Mutations at the interface between a nanobody and the toxin RelE

The starting design is a nanobody that rests against a helical stretch of the addiction module toxin RelE, from Pseudomonadota, and the loops beside it.

Target sequence: MPEKKPLEWSPRAQRNIESIRDYIAVDNPVAAQSVLGEIRRVAESLRNFPMMGHAGERVGTRELVLSKYPYTLIYRLTPKKIGIVAVTHQSRKYLS

Starting nanobody: EVQLVESGGGLVQAGGSLRLSCVASGIIDSDDDMAWYRQPPGNERDWVATIIKYLTFYADSVKGRFTVSRDNAKNTLYLQMNSLEPEDTATYYCWDNANNIWGQGTLVTVSS

Predicted complex (target, then binder):
């Protein structure tokens, strides 16, 4: 079986999830931590299931839609690694 | 100490449906990540579907035709397979992430 690929978070993706946490935490700090934990758990699962996302709009990217949340994880799958490049909100496209 | 047992495989005509079950014996966290894989004859094992808590994800080849679900009260993972095609012929395996264990598999044969 192939070795699991390392998972890396870009600085943009890190800022994206922090913004999501802070936005939710204004009204519900417990929910903010839960959502953040779920995003990280699903991203880590890409090491086991790299094809969970669908082909992205940009060549070389894949998009993992979190169907219970309005968030999409954008990642690149290369022979050597999995890179999380962004986490976007459907109604707030400028999370950074 | 945790074992996974798949069932529900069989012979079905193209266009038909089957529902696979994977029953866990022993203690499994009801929020554990679980998945279905399949191994077509003479080929490597391919990922089919994953459930993470209540989120579901599918391989492109089965999206819209297959549905993964979990009944935590019964400690059972399901795979509902609709609109089956001969290409779906494979041994289907259930996998549990936390224990890194596989079931023994259940054979699905789809005839044309």
């Amino acid at each position: 079986m192939p070795e699991k690929k390392p998972l890396e978070w870009s600085p943009r993706a890190q800022r994206n999830i922090e913004s999501i946490r802070d936005y939710i935490a204004v009204d519900n700090p417990v929910a903010a931590q839960s959502v953040l934990g779920e995003i990280r758990r699903v991203a880590e699962s890409l090491r086991n299931f790299p094809m969970m996302g669908h082909a992205g709009e940009r060549v070389g990217t894949r998009e993992l839609v979190l169907s219970k949340y309005p968030y999409t994880l954008i990642y690149r799958l290369t022979p050597k690694k999995i890179g999380i490049v962004a986490v976007t909100h459907q109604s707030r496209k400028y999370l950074s | 100490e945790v074992q996974l047992v798949e069932s529900g495989g069989g012979l079905v005509q193209a266009g038909g449906s089957l529902r696979l079950s994977c029953v866990a014996s022993g203690i499994i966290d009801s929020d554990d990540d679980m998945a279905w894989y399949r191994q077509p004859p003479g080929n490597e094992r391919d990922w089919v579907a994953t459930i993470i808590k209540y989120l579901t994800f599918y391989a492109d080849s089965v999206k819209g035709r297959f549905t993964v679900s979990r009944d935590n009260a019964k400690n059972t993972l399901y795979l509902q397979m609709n609109s089956l095609e001969p290409e779906d012929t494979a041994t289907y395996y259930c996998w549990d992430n936390a224990n890194n264990i596989w079931g023994q598999g259940t054979l699905v044969t789809v005839s044309s």

Numbering runs sequentially along each chain and follows no antibody scheme. The structures are computed, as is the direction of every change in binding, and no measurement has confirmed either.

The binder's Ala35, Tyr37, Trp47, Thr50 and Trp95 gather around the target's Phe49. In CDR1, Asp31 and Asp33 engage the target's Arg41, and in CDR3, Asn97 hydrogen-bonds to its Asn48. CDR2 spreads across the target's Glu38, Arg41, Met52, Leu64, Leu66, Lys68 and Tyr69. Each design below mutates the incumbent, the best design so far, and is compared with it.

1. Proline in place of Lys53 and tyrosine in place of Phe57, both in CDR2, are predicted to destabilize the complex severely. Lys53 forms a salt bridge with the target's Glu38, and Phe57 lies against its Met52 and Leu64, but the mutant has no reliable pose. Proline removes a charge and constrains the backbone, while tyrosine brings a hydroxyl to a nonpolar patch; either could be responsible.

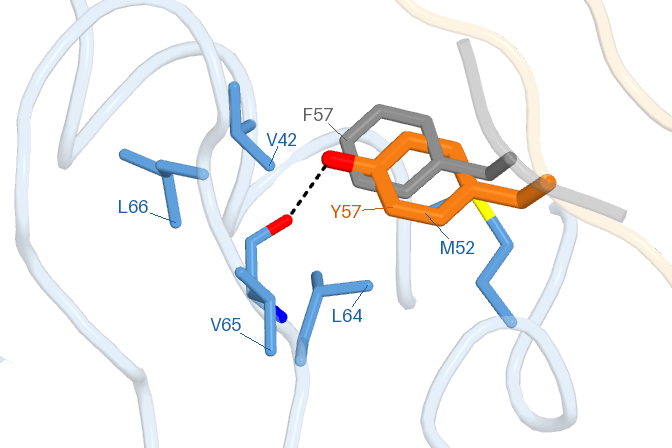
Tyrosine in place of Phe57, with the old side chain gray, the new one orange and the target's Val42, Met52, Leu64, Val65 and Leu66 blue. These views use one predicted model apiece and draw its polar contacts as dashes; the text follows the consensus of the predictions, so the two can differ.

2. Isoleucine in place of Tyr58, in CDR2, is predicted to leave stability essentially unchanged. Neither side chain makes lasting contact with the target, which probably explains the indifference. The starting design remains the incumbent.

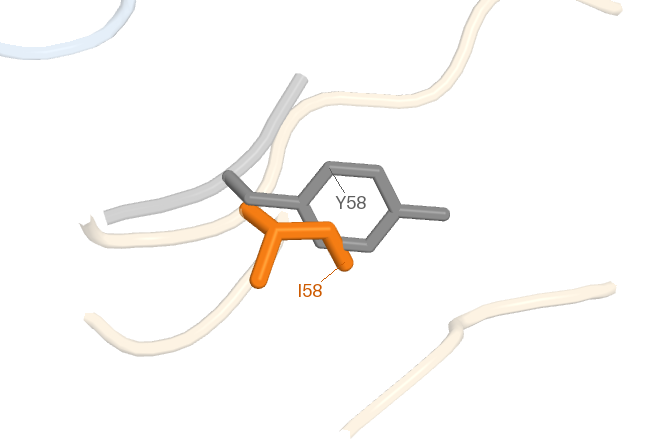
Isoleucine in place of Tyr58, with no target residue near enough to draw.

3. With phenylalanine in place of Asp33, in CDR1, the complex is predicted to be destabilized. The aspartate forms a salt bridge with the target's Arg41 and a hydrogen bond with its Ser45. A nonpolar ring can supply neither, a plausible reason why the mutant cannot be placed with confidence.

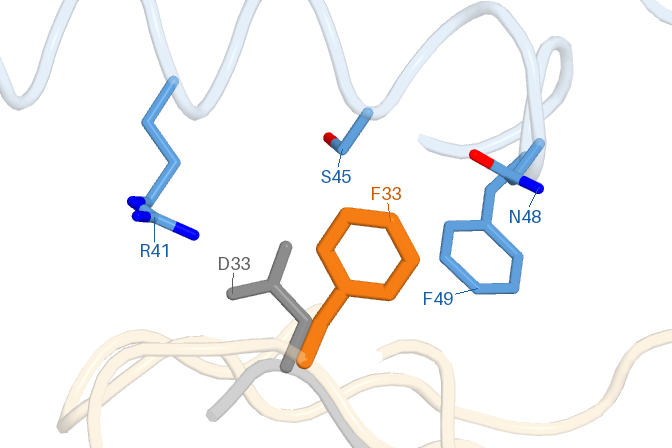
Phenylalanine in place of Asp33, beside the target's Arg41, Ser45, Asn48 and Phe49.

4. A CDR2 design with tryptophan in place of Tyr54 and tyrosine in place of Phe57 is predicted to destabilize the complex. Tyr54 rests on the target's Lys68 and hydrogen-bonds to its Tyr69, and Phe57 covers its Met52 and Leu64. The new pose is uncertain. The bulkier indole may fit poorly, or the added hydroxyl at 57 may be costly to bury, but the two effects cannot be separated.

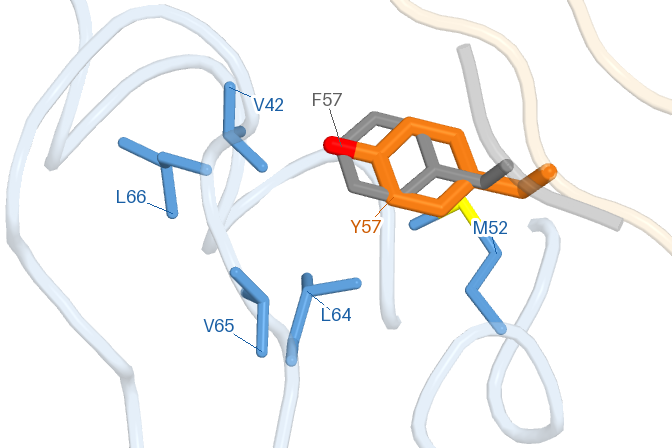
Tyrosine in place of Phe57, near the target's Met52, Leu64 and Leu66.

5. Valine in place of Leu55, in CDR2, is predicted to destabilize the complex. Leucine reaches the target's Leu66 and Lys68, whereas the valine design settles into no dependable pose. Both side chains are hydrophobic, so the likely fault is valine's shorter reach.

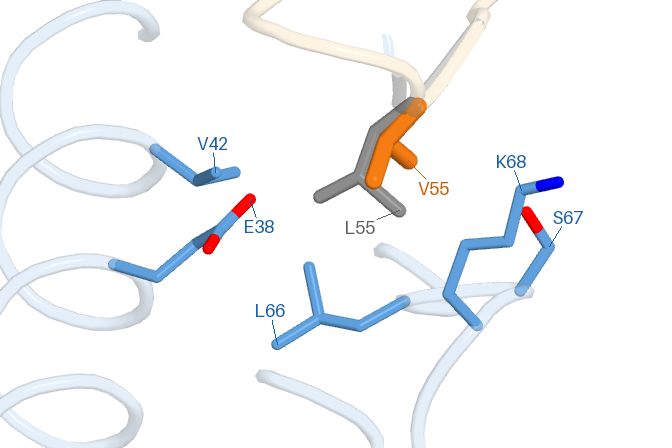
Valine in place of Leu55, laid onto the earlier design's pose near the target's Leu66 and Lys68.

6. Tyrosine in place of Ile52, also in CDR2, is predicted to make the complex less stable. Isoleucine sits against the target's Arg41 and Met52, and the mutant lacks a trustworthy pose. A long, flat ring with a polar tip may not fit a space that suits a compact aliphatic group.

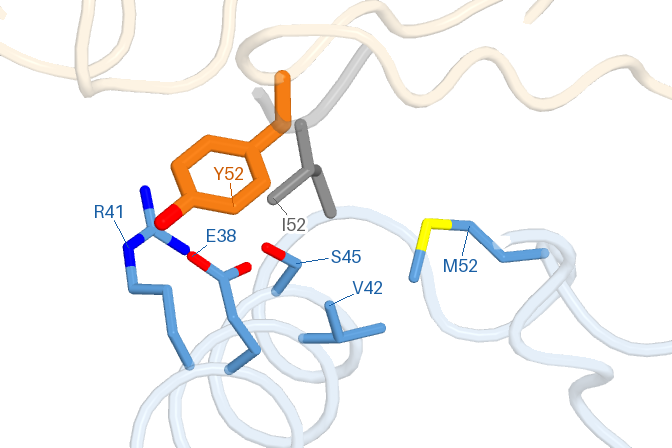
Tyrosine in place of Ile52, among the target's Glu38, Arg41, Val42, Ser45 and Met52.

7. Serine in place of Asp32, in CDR1, is predicted neither to stabilize nor to destabilize the complex appreciably. Both residues only graze the target's Arg41, so the charge here seems to contribute little. The starting design is retained.

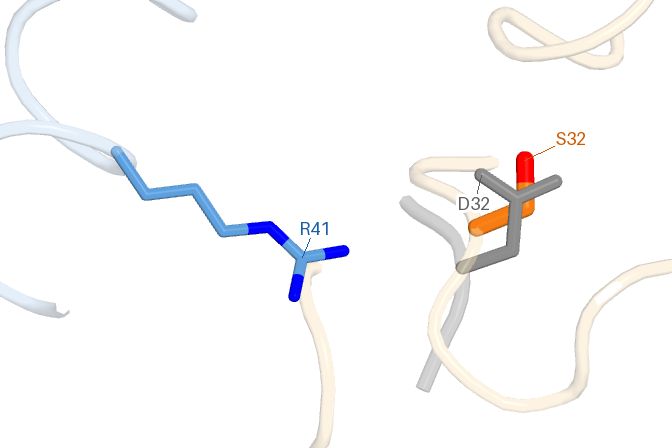
Serine in place of Asp32, with the target's Arg41.

8. Phenylalanine in place of Leu55, in CDR2, is predicted to stabilize the complex. The ring keeps leucine's contacts with the target's Leu66 and Lys68 and extends to its Val42 and Tyr69. It appears to fill a largely nonpolar hollow that leucine only partly occupies, consistent with the loss seen for the smaller valine. This design becomes the incumbent.

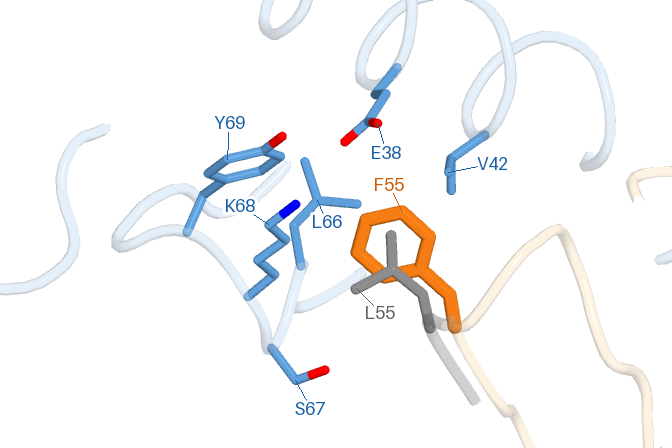
Phenylalanine in place of Leu55, surrounded by the target's Val42, Leu66, Lys68 and Tyr69.

9. Arginine in place of Lys53, in CDR2, brings no clear change in predicted stability. The salt bridge with the target's Glu38 survives, but arginine also lies close to the like-charged Arg41 of the target. One positive side chain seems to serve about as well as the other, and lysine stays.

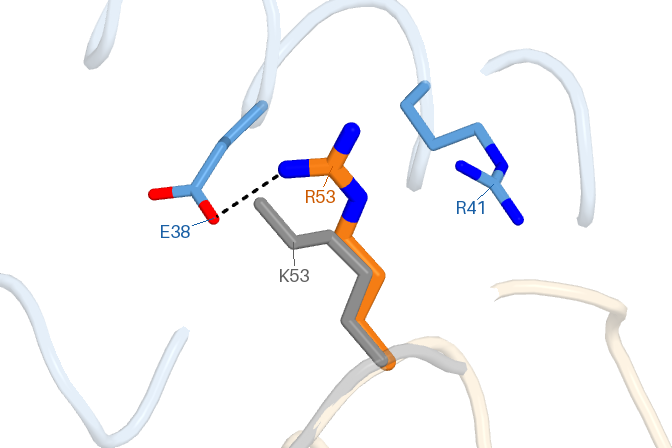
Arginine in place of Lys53, with the target's Glu38 and Arg41.

10. Threonine in place of Phe55, in CDR2, is predicted to destabilize the complex greatly. No reliable pose remains once the ring is taken from the target's Val42, Leu66, Lys68 and Tyr69. Threonine is short and partly polar, and presumably leaves much of the hollow empty.

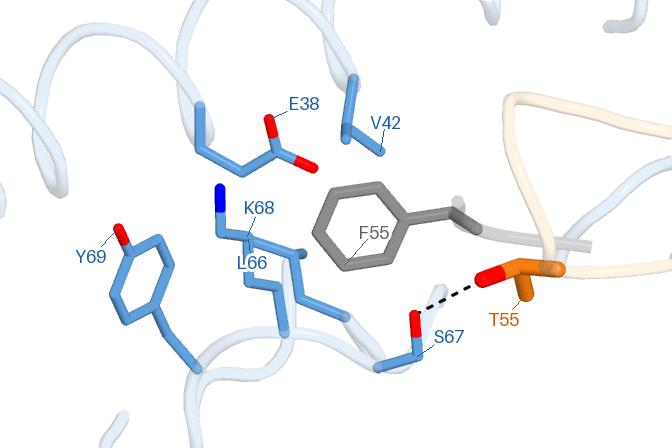
Threonine in place of Phe55, near the target's Val42, Leu66, Lys68 and Tyr69.

11. For serine in place of Phe55, the prediction is a sharply destabilized complex. Serine offers even less nonpolar surface than threonine to the target's Val42 and Leu66, and again the pose is unresolved. The hollow seems to have little use for a small hydroxyl-bearing residue.

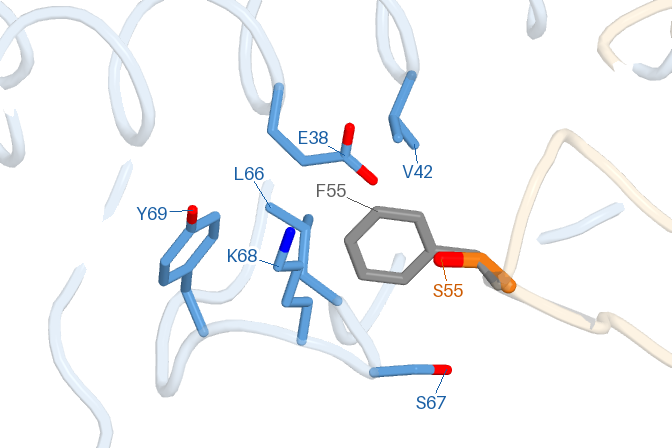
Serine in place of Phe55, facing the target's Val42, Leu66, Lys68 and Tyr69.

12. Asparagine in place of both Asp33, in CDR1, and Ile52, in CDR2, is predicted to destabilize the complex severely. The first mutation neutralizes a salt-bridge partner of the target's Arg41. The second puts a polar amide where isoleucine touches the target's Arg41, Ser45 and Met52. The mutant has no confident placement, and either mutation or both may be the cause.

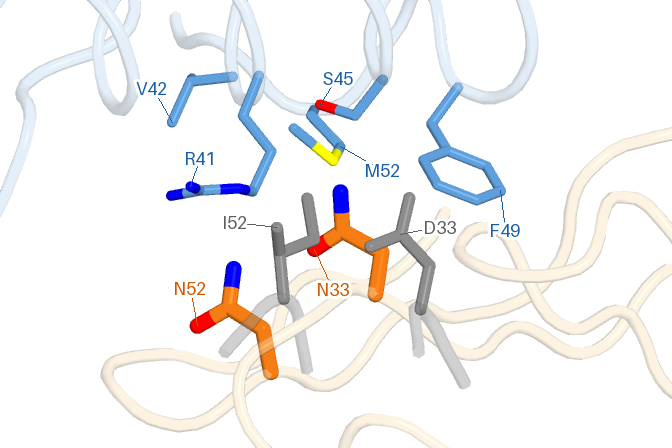
Asparagine in place of Asp33 and Ile52, with the target's Arg41, Val42, Ser45, Phe49 and Met52.

13. Asparagine in place of Thr50, in CDR2, is predicted to leave the complex about as stable as before. Threonine touches the target's Phe49 and Met52, while asparagine keeps only Phe49, suggesting that the Met52 contact from this position is dispensable. The incumbent stands.

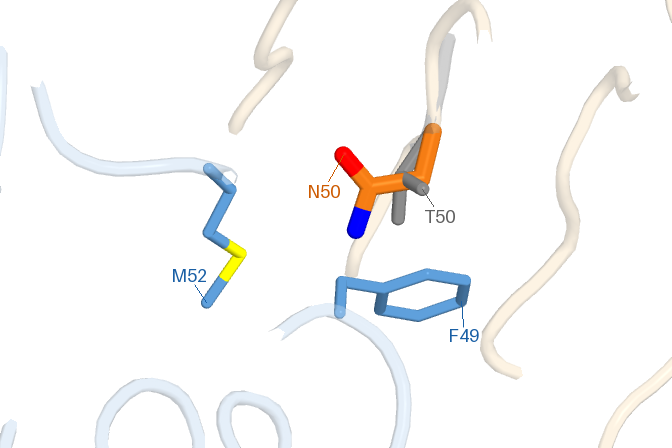
Asparagine in place of Thr50, next to the target's Phe49 and Met52.

14. Together, threonine in place of Ile52 and proline in place of Lys53 are predicted to destabilize the complex heavily. These CDR2 mutations shrink the side chain lying on the target's Arg41, Ser45 and Met52 and remove the charge paired with its Glu38. Proline may also distort the loop. The pose is indeterminate, and this design alone cannot apportion the loss.

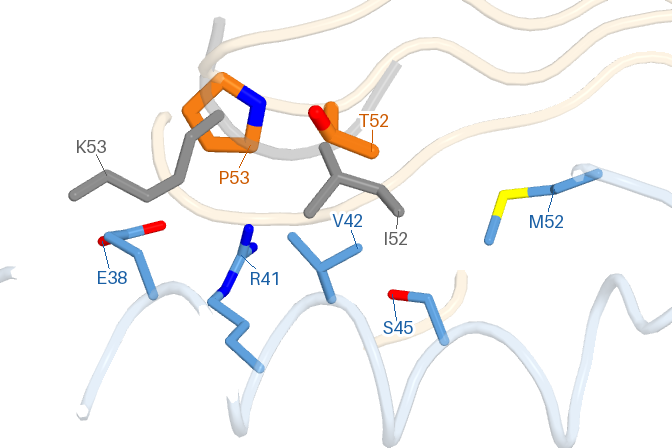
Threonine in place of Ile52 and proline in place of Lys53, near the target's Glu38, Arg41, Ser45 and Met52.

15. Methionine in place of Phe55, in CDR2, is predicted to destabilize the complex. It holds on to the target's Val42 but loses Leu66, Lys68 and Tyr69. Hydrophobic character alone therefore seems insufficient, as a slender, flexible chain covers less of the hollow than a rigid ring. Phenylalanine stays.

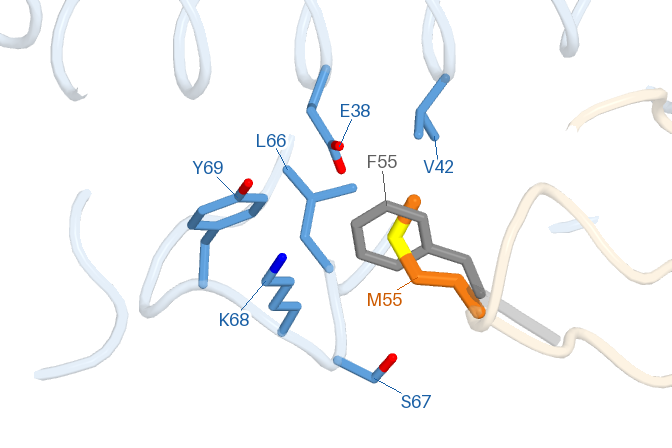
Methionine in place of Phe55, with the target's Val42, Leu66, Lys68 and Tyr69.

16. With proline in place of Thr50 and arginine in place of Tyr54, both in CDR2, the complex is predicted to be stabilized. Proline preserves the packing on the target's Phe49 and Met52. Arginine turns tyrosine's hydrogen bond with the target's Glu38 into a salt bridge, still rests on its Lys68, and hydrogen-bonds to its Tyr69 instead of Lys68. Nearby, the binder's Lys53 leaves Glu38 to lie against the like-charged Arg41, Ile52 gains the target's Val42, and Asp33 loses its hydrogen bond to the target's Ser45. The new charge pair or a stiffer loop could explain the gain, but neither mutation is tested alone. Both pass into the new incumbent.

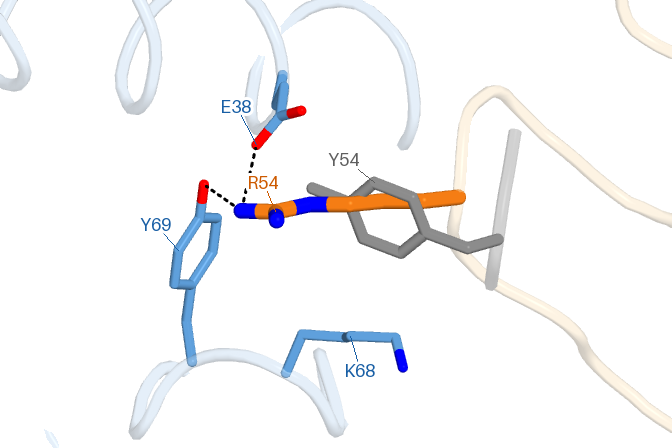
Arginine in place of Tyr54, beside the target's Glu38, Lys68 and Tyr69.

17. Glycine in place of Asp33, in CDR1, is predicted to destabilize the complex drastically. The salt bridge with the target's Arg41 goes with the side chain, and no dependable pose emerges. Added backbone flexibility may contribute, but every uncharged replacement here accompanies a loss, which suggests that the acid matters.

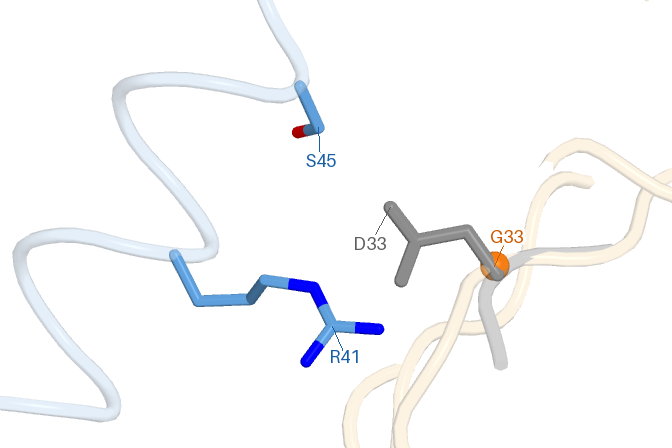
Glycine in place of Asp33, laid onto the earlier design's pose by the target's Arg41 and Ser45.

18. Glutamate in place of Asp33, in CDR1, is predicted to stabilize the complex. It keeps the salt bridge with the target's Arg41, adds packing against Arg41 and Ser45, and reaches the target's Asn48 with a hydrogen bond. The close approach between the charges of the binder's Lys53 and the target's Arg41 also disappears. An extra methylene apparently lets the same charge engage more of the helix, and this design takes over as the incumbent.

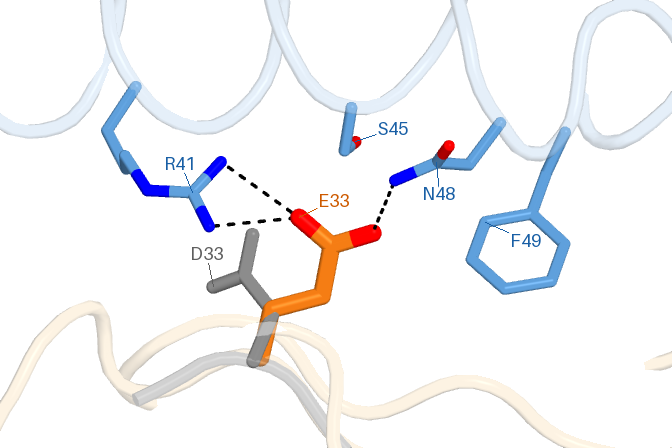
Glutamate in place of Asp33, with the target's Arg41, Ser45, Asn48 and Phe49.

19. Threonine in place of Ile52, in CDR2, is predicted to destabilize the complex greatly. Isoleucine by now nestles among the target's Arg41, Val42, Ser45 and Met52, and the mutant cannot be posed reliably. Threonine is similarly branched but smaller and more polar, so lost nonpolar packing is the likely cause. This mutation may thus account for much of the loss in design 14, although the background differs.

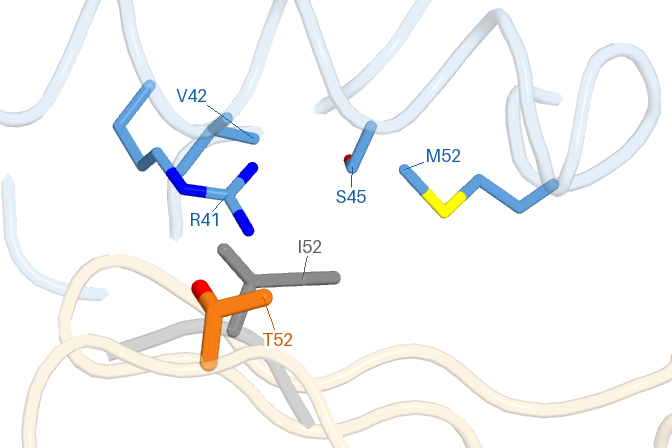
Threonine in place of Ile52, laid onto the earlier design's pose near the target's Arg41, Val42, Ser45 and Met52.

The best design overall is design 18, which carries Glu33, Pro50, Arg54 and Phe55. It is predicted to form a far more stable complex than the starting nanobody, and its interface is modelled with confidence.

Final nanobody: EVQLVESGGGLVQAGGSLRLSCVASGIIDSDDEMAWYRQPPGNERDWVAPIIKRFTFYADSVKGRFTVSRDNAKNTLYLQMNSLEPEDTATYYCWDNANNIWGQGTLVTVSS

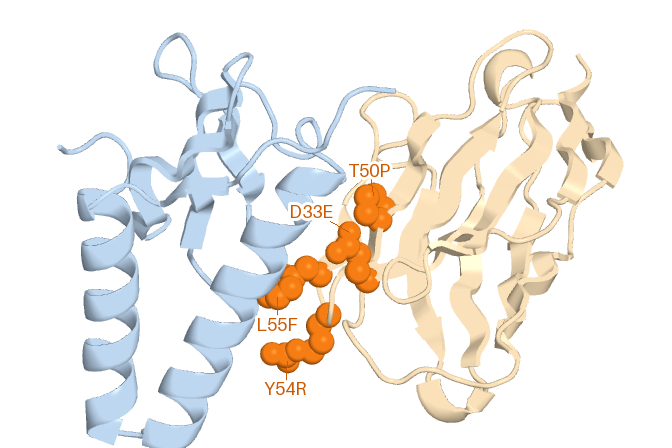
The final complex, with the target pale blue, the binder pale orange and the side chains that differ from the start as orange spheres.

The predictions favor a binder that combines closely fitted nonpolar packing with charges complementary to the target's helix. Position 55 does best with an aromatic ring filling the hollow formed by the target's Val42, Leu66, Lys68 and Tyr69. Position 52 favors isoleucine against the target's Val42 and Met52, and position 33 an acid facing its Arg41, preferably glutamate. Arginine at 54 pairs with the target's Glu38, although its benefit is seen only together with proline at 50. The binder's Ala35, Tyr37, Trp47 and Trp95 around the target's Phe49 persist throughout but are never tested. Positions 32, 50 and 58 tolerate the single mutations tried, and 53 accepts either lysine or arginine.

The predictions disfavor small, polar or flexible side chains at 55, a bulkier or more polar residue at 52, and loss of the negative charge at 33. Proline at 53, tryptophan at 54 and tyrosine at 57 also merit caution, but they appear only in paired mutations, so their individual effects remain unknown.